Design review of a minibinder for a Planctomycetota HotDog protein

The target was a HotDog ACOT-type domain-containing protein from Planctomycetota.

Target sequence: MSSQSSDPTLISTTHLVKSEDLNHHQTLYAGRCTEWCVQMAYIAAENCFDEARPVVFMSIRSLSMRTPARLGEILRFEGRVDYIGESTIGIKVDAWKLQPKDDPKPVATGTFLFCTVDEQGRAEPHGLPALAGASSASQRRWKQDDLAVGRSPA

Starting binder sequence: FDIKEELVESIEEFIELAKGNEKIRKELEELLEKVKQRPTMNNLAFVQRVQSRFLSLIIQYFRDNQ

Structure prediction before any mutation:
């Protein structure tokens, strides 16, 4: 319950950028940041259920890296449910670097699709209620198969 | 919803993204063939191994291309 947000579906993680996380330009590897985004998304998907149950990563629907992160910076990742299908859950992740004297600066954003599965590994309806305020356009975006990967806008 | 079809499609999409990284592309193609060769995905441990391998390759792809 100690999230940085009052939204009950919003949860977060934090990561310190360490020397082993850096590329030869002394910035956080995009792969490490991606790993942290997926971990946040998994946690958010599991948080939909009172008891842990199998969810399977299906795809990255979008991923955009905005600002480089450097040694010693602290990143906050926030995940929230953005799509509810019958057996699928779509999670939007936003990541920021925390700045002691300024507003957090955006580092990455992405959308990640998961599927709930039974003990046999087959897709299984999860029984979650429809997402409040979801639009037909939003649902169509999640059902599109186009992968979008980009760097931060200038 | 067919989890095999969805995993195949997801892996195929990422193979197209990874065209510039021959090592990752080959490993993704090997994974894809393992999934395609099975008549069903009715084995939770196998499904979890496939998604774990897929994620590992995605992470490595982004590491290699920075």
């Amino acid at each position: 319950m100690s999230s940085q947000s009052s939204d009950p579906t919003l949860i977060s993680t934090t990561h310190l950028v360490k020397s082993e996380d850096l590329n030869h330009h002394q910035t956080l590897y995009a792969g490490r940041c991606t790993e942290w985004c997926v971990q946040m998304a998994y946690i958010a998907a599991e948080n939909c259920f009172d008891e842990a149950r199998p969810v399977v990563f299906m795809s990255i629907r979008s991923l955009s890296m905005r600002t480089p992160a450097r040694l010693g910076e602290i990143l906050r990742f926030e995940g929230r449910v953005d799509y509810i299908g019958e057996s699928t859950i779509g999670i939007k992740v936003d990541a920021w670097k925390l700045q002691p004297k300024d507003d957090p600066k955006p580092v990455a954003t992405g959308t990640f699709l998961f599927c709930t599965v039974d003990e046999q590994g087959r897709a299984e309806p999860h029984g979650l209620p429809a997402l409040a305020g979801a639009s037909s356009a939003s649902q169509r975006r999640w059902k599109q198969d186009d992968l979008a990967v980009g760097r931060s806008p200038a | 919803f067919d989890i095999k079809e969805e995993l195949v499609e997801s892996i195929e999409e990422f193979i197209e993204l990874a065209k510039g990284n021959e090592k990752i592309r080959k490993e993704l193609e090997e994974l894809l063939e393992k999934v395609k060769q099975r008549p069903t995905m009715n084995n939770l441990a196998f499904v979890q191994r496939v998604q774990s391998r897929f994620l590992s390759l995605i992470i490595q792809y982004f590491r290699d291309n920075q």

All structures and binding effects described here were predicted from modelled interfaces, and none was measured.

The first variant made the change Q51Y in helix 3 of the binder, where Q51 lay against target V56 and hydrogen-bonded to the backbone of target F57. With Q51Y in place, predicted binding fell sharply. The model could not place the binder reliably, probably because a bulky ring could not reproduce the amide's bond to the target strand.

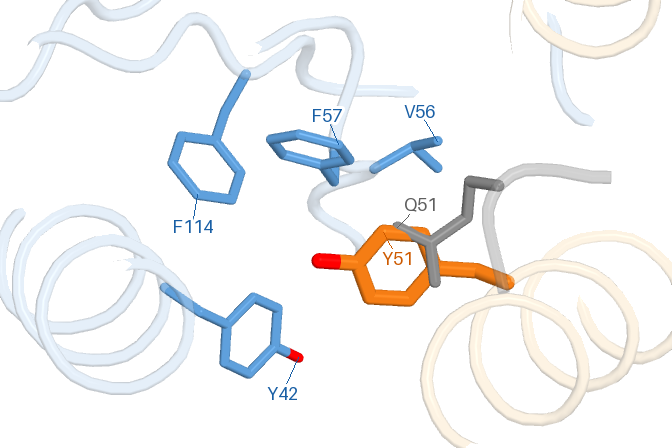
Q51Y is shown with target Y42, V56, F57 and F114, with the old side chain in gray, the new one in orange and target residues in blue. In every panel, a dashed line is a polar contact in that particular model; the description keeps to bonds found in a majority of the models.

F62T altered a helix 3 residue whose ring rested on target A30, T34 and L63. The model suggested that it left affinity far lower than before. No dependable binding position emerged, and threonine was likely too small and polar to cover this mostly nonpolar patch.

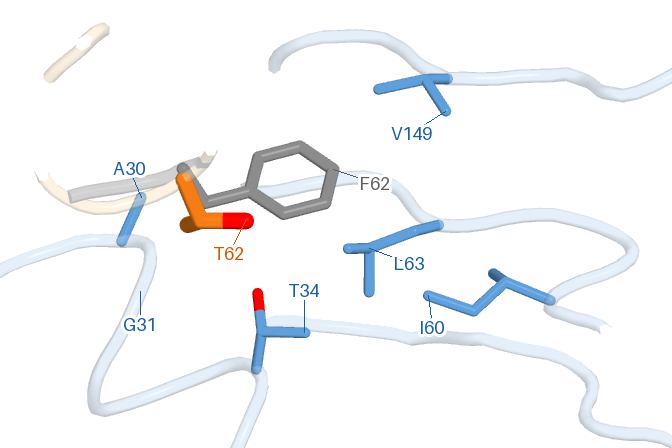
F62T, laid onto the earlier design's pose, is shown with target A30, G31, T34, I60, L63 and V149.

In helix 1, I3Q replaced an isoleucine that touched target M58. Compared with the best design so far, still the starting one, the predicted outcome was a large loss. The binder's placement became uncertain, which suggested that a polar amide was a poor partner for the methionine's nonpolar surroundings.

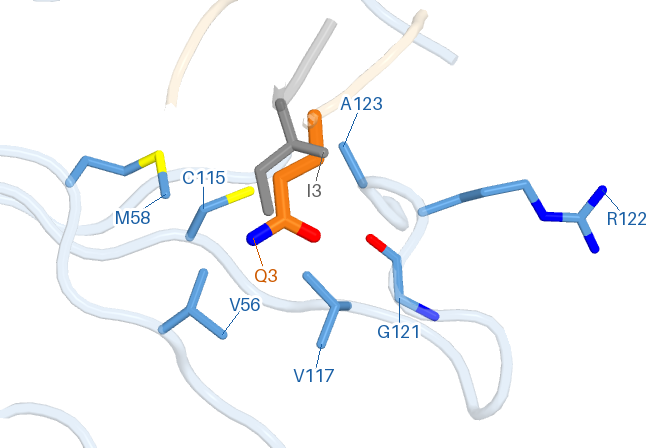
I3Q is shown with target V56, M58, C115 and the loop around R122.

I3V shortened the same isoleucine beside target M58. Its predicted effect on binding was favorable, and the change was kept. V3 sat against target R122 and A123 instead, while binder S10 reached target S59 and binder Q66 gained contact and a hydrogen bond with target N23. A smaller side chain that stayed nonpolar may have let the whole binder settle more closely.

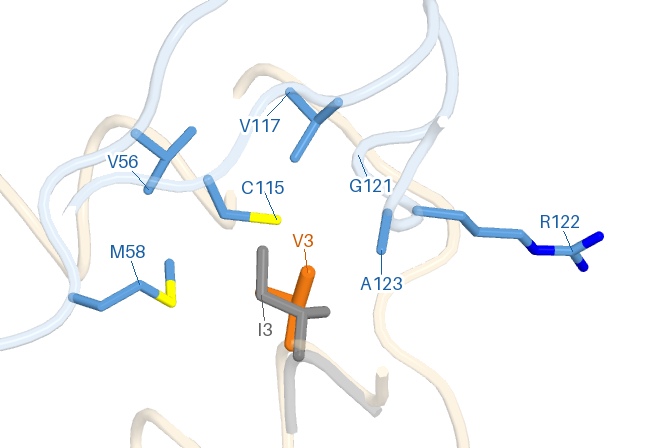
I3V is shown with target V56, M58, R122 and A123.

F62L put leucine in place of the ring that covered target A30, T34 and L63. The modelled complex suggested much looser binding than for the best design so far. L62 retained only T34, binder S10 lost target S59, and binder E13 came near the similarly charged target D145. Hydrophobic character alone was apparently not enough without the breadth of the ring.

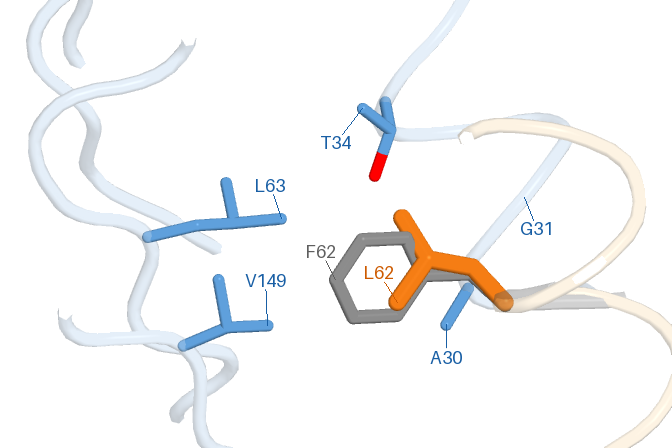
F62L is shown with target A30, G31, T34, L63 and V149.

E9K reversed the charge of a helix 1 residue that had no lasting contact with the target. Binding was predicted to improve, and the change joined I3V. K9 had no stable partner in this model either, while binder L44 gained contact with target Q120 and binder Q66 no longer rested against target N23. These contacts did not explain the gain, though a better charge match to the target's nearby acidic loop was possible.

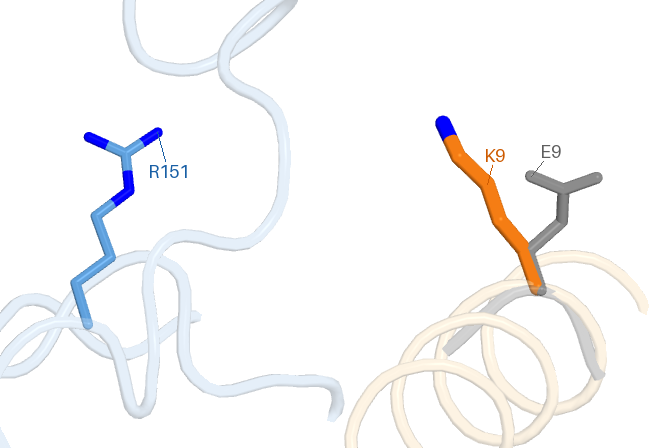
E9K is shown with target R151.

F14W enlarged a helix 1 residue that only grazed target L147. With tryptophan there, predicted binding fell. W14 did lie against target L147 and V149, so the added contact did not account for the result. The larger ring may have been awkward to accommodate.

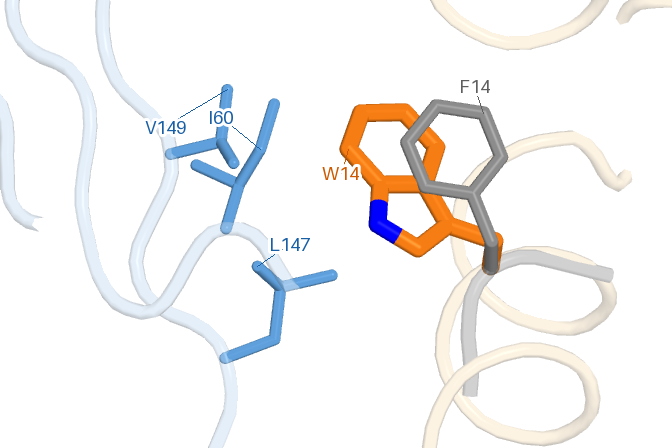
F14W is shown with target I60, L147 and V149.

L17F replaced a helix 1 leucine that touched target V149. The model left affinity about where it was, and the change was not kept. F17 reached both L147 and V149 of the target, and binder F14 also settled against L147. As with F14W, more contact with this loop brought no predicted benefit.

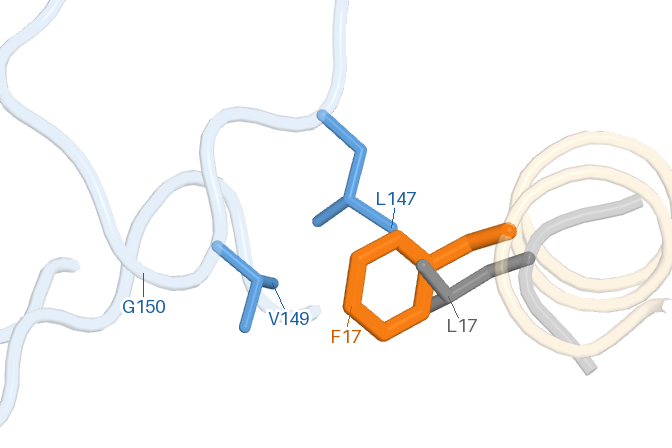
L17F is shown with target L147, V149 and G150.

F62R put arginine in place of the ring, which by then touched target V149 as well as A30, T34 and L63. The predicted outcome against the best design so far was a heavy loss. The model found no convincing arrangement of the complex. A flexible, charged side chain presumably could not replace a flat nonpolar face, in line with the threonine and leucine variants.

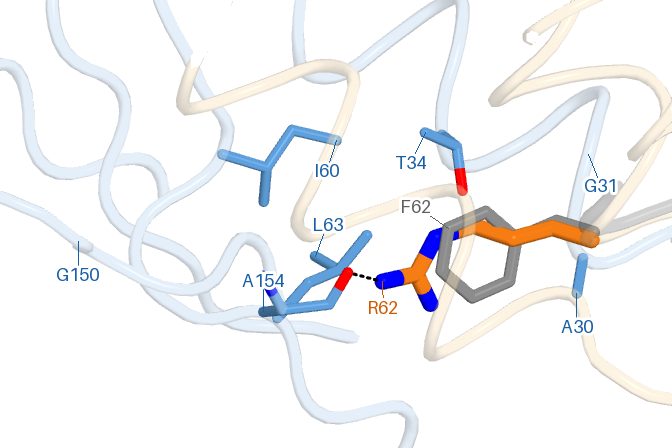
F62R is shown with target A30, G31, T34, I60 and L63.

L55Y changed a helix 3 leucine that sat against target V38 and F57. The predicted effect was strongly unfavorable. Y55 kept V38 but lost F57, as did binder F54, while binder Q51 gained side-chain contact with target F57 and binder I59 with target T34. Tyrosine seemed too large for the space, shifting the helix on the target.

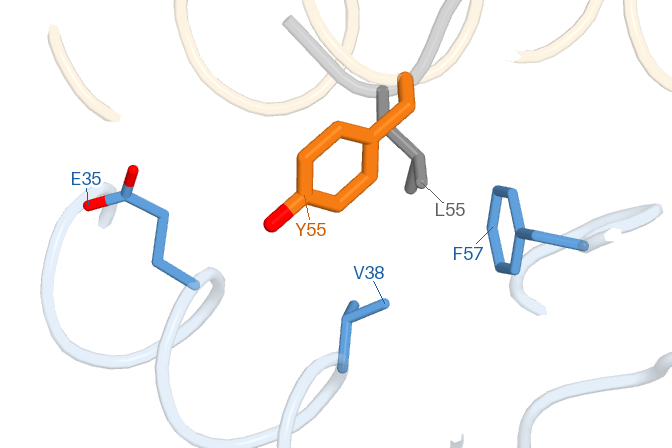
L55Y is shown with target E35, V38 and F57.

I58Q replaced a helix 3 isoleucine that lay against target F57 and I60. The modelling pointed to far looser binding and gave no trustworthy position for the binder. Burying an amide against these hydrophobic side chains would probably have cost it its bonds to water with little in return.

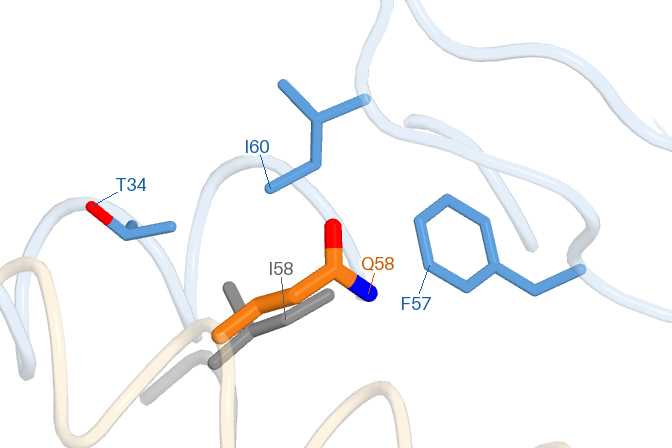
I58Q is shown with target T34, F57 and I60.

I59F enlarged the next residue, which touched G31 and E35 on a target helix. Predicted binding improved over the best design so far, and the change was carried forward with I3V and E9K. F59 gave up G31 and spread across target T34, E35 and V38. This face of the helix apparently had room for a ring, which could cover the nonpolar parts of those side chains.

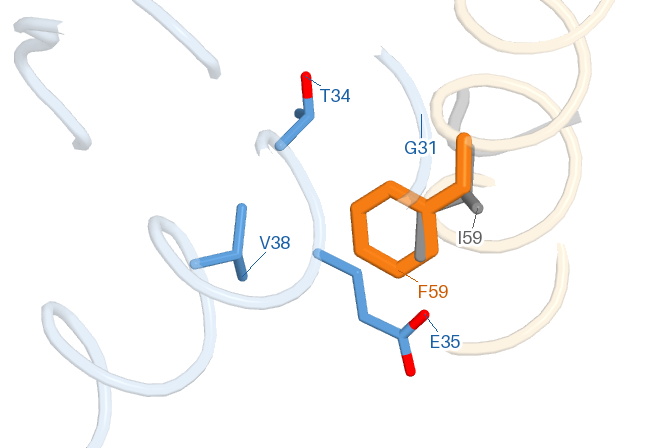
I59F is shown with target G31, T34, E35 and V38.

L55Y was tried again, now alongside F59, with the original leucine still touching target V38 and F57. Predicted binding dropped steeply. Y55 held both partners this time, but binder S10 lost target S59, and binder L44 lost its contact and backbone hydrogen bond with target Q120. The extra bulk seemed to be accommodated at the expense of distant parts of the interface.

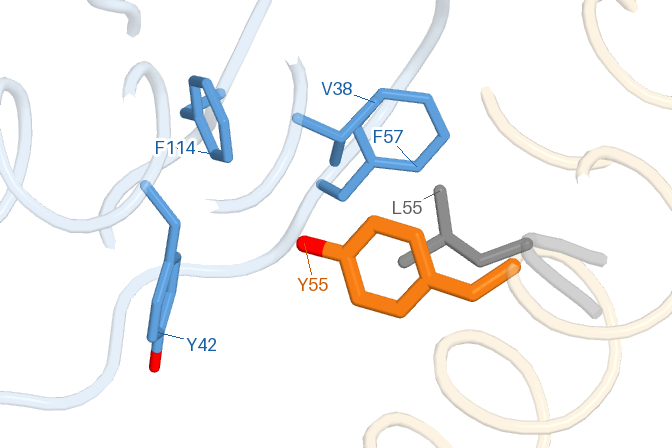
L55Y is shown with target V38, Y42, F57 and F114.

L44Y changed a residue early in helix 3 that touched target P54, E119, Q120 and G121 and made a backbone hydrogen bond with Q120. The model suggested that affinity stayed about level, and leucine was retained. Y44 traded E119 for V117 and kept the bond, while binder N42 touched target R122. The site probably tolerated the ring because the main chain supplied the hydrogen bond.

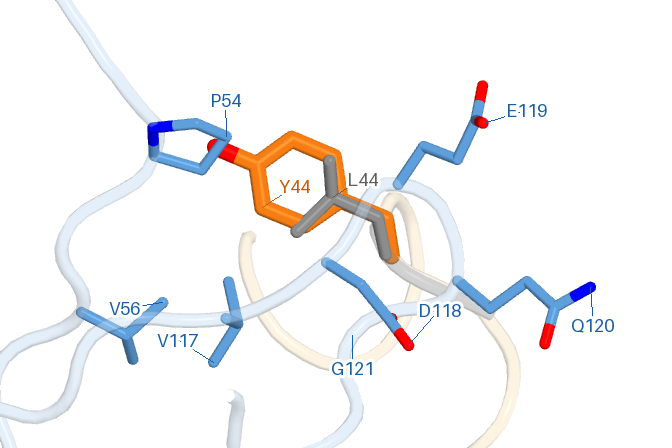
L44Y is shown with target P54, V56 and the loop from V117 to G121.

Q51F replaced the glutamine that rested on target V56 and bonded to the backbone of target F57. Against the best design so far, the predicted outcome was a large loss. F51 touched both residues but could not form the hydrogen bond. Binder S10 also lost target S59, binder L17 lost target L147, and binder L44 lost its backbone bond to target Q120. Together with Q51Y, this suggested that the amide anchored the helix in a way that aromatic packing could not.

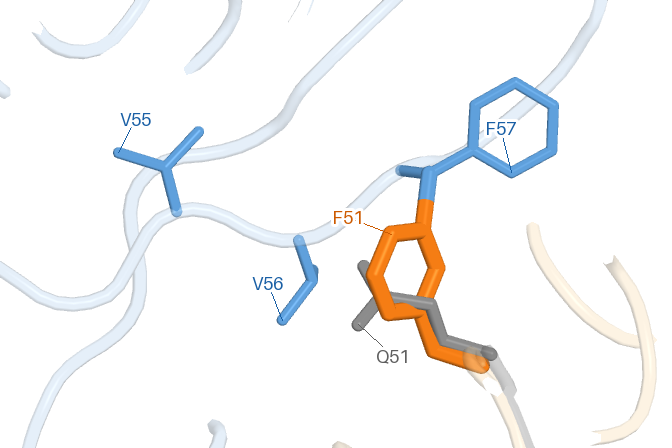
Q51F is shown with target V55, V56 and F57.

L55V shortened the leucine lying against target V38 and F57. The computed effect was strongly unfavorable for binding. V55 reached only F57, binder L17 lost target L147, and binder L44 lost its contact and bond with target Q120. Binder K9 also came close to the positively charged target R61. With tyrosine apparently too large and valine too short, the site seemed closely fitted to leucine.

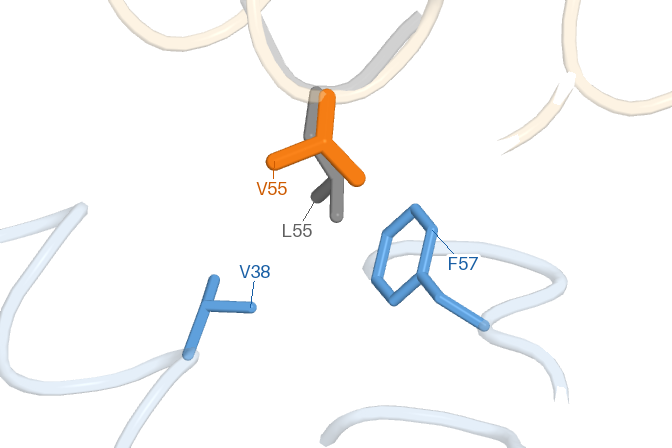
L55V is shown with target V38 and F57.

E13D shortened an acidic helix 1 residue that only brushed target D145, D146 and L147. The modelled complex suggested essentially unchanged binding, and the change was not kept. D13 still skimmed D146 and L147, so a swap that preserved the charge at the rim probably had little to disturb.

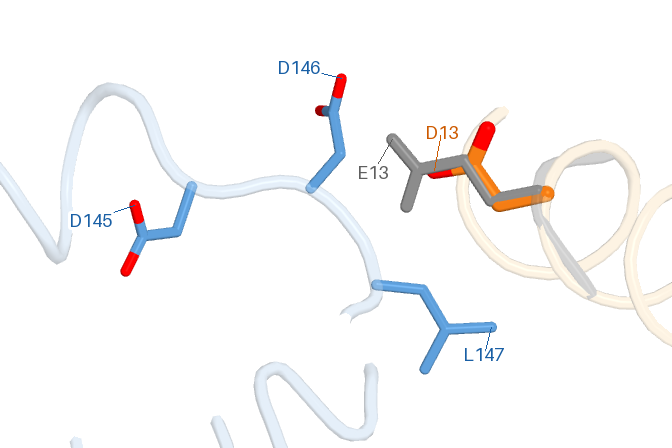
E13D is shown with target D145, D146 and L147.

The best design overall carried I3V, E9K and I59F. It was predicted to bind far better than the start, and its interface was modelled with confidence. In that model, binder K9 formed a salt bridge with target D145, a possible reason for a gain that the earlier model had left unexplained.

Final binder sequence: FDVKEELVKSIEEFIELAKGNEKIRKELEELLEKVKQRPTMNNLAFVQRVQSRFLSLIFQYFRDNQ

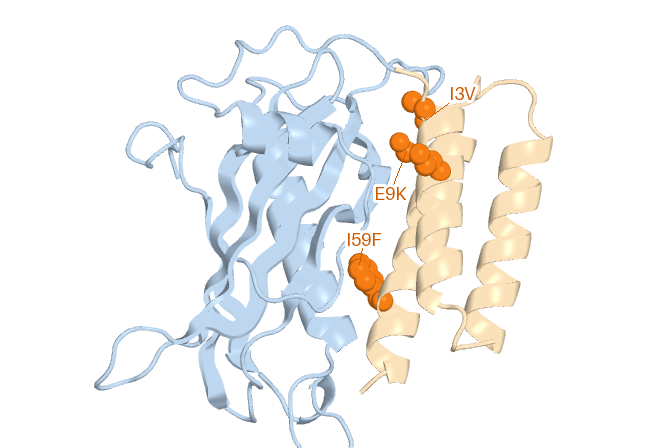
The whole final complex is shown with the target in pale blue, the binder in pale orange and the side chains that differ from the start as orange spheres.

The predictions favored a closely fitted helix 3 as the core of the interface. On the binder, that meant glutamine at 51 to bond with the target F57 backbone, leucine at 55 against target V38 and F57, and a hydrophobic isoleucine at 58 against target F57 and I60. Phenylalanine was preferred both at 59, over target T34, E35 and V38, and at 62, over target A30, T34 and L63. In helix 1, they favored a small nonpolar residue at 3 and lysine over glutamate at 9. The backbone bond from binder L44 to target Q120 also appeared worth preserving, since several much weaker variants lost it.

The predictions argued against rings at binder position 51, tyrosine or valine at 55, glutamine at 3 or 58, smaller or charged residues at 62, and tryptophan at 14. Positions 13, 17 and 44 tolerated the changes tried without a predicted gain. Added bulk paid off only at 59, and elsewhere new contacts alone were a poor guide to predicted binding.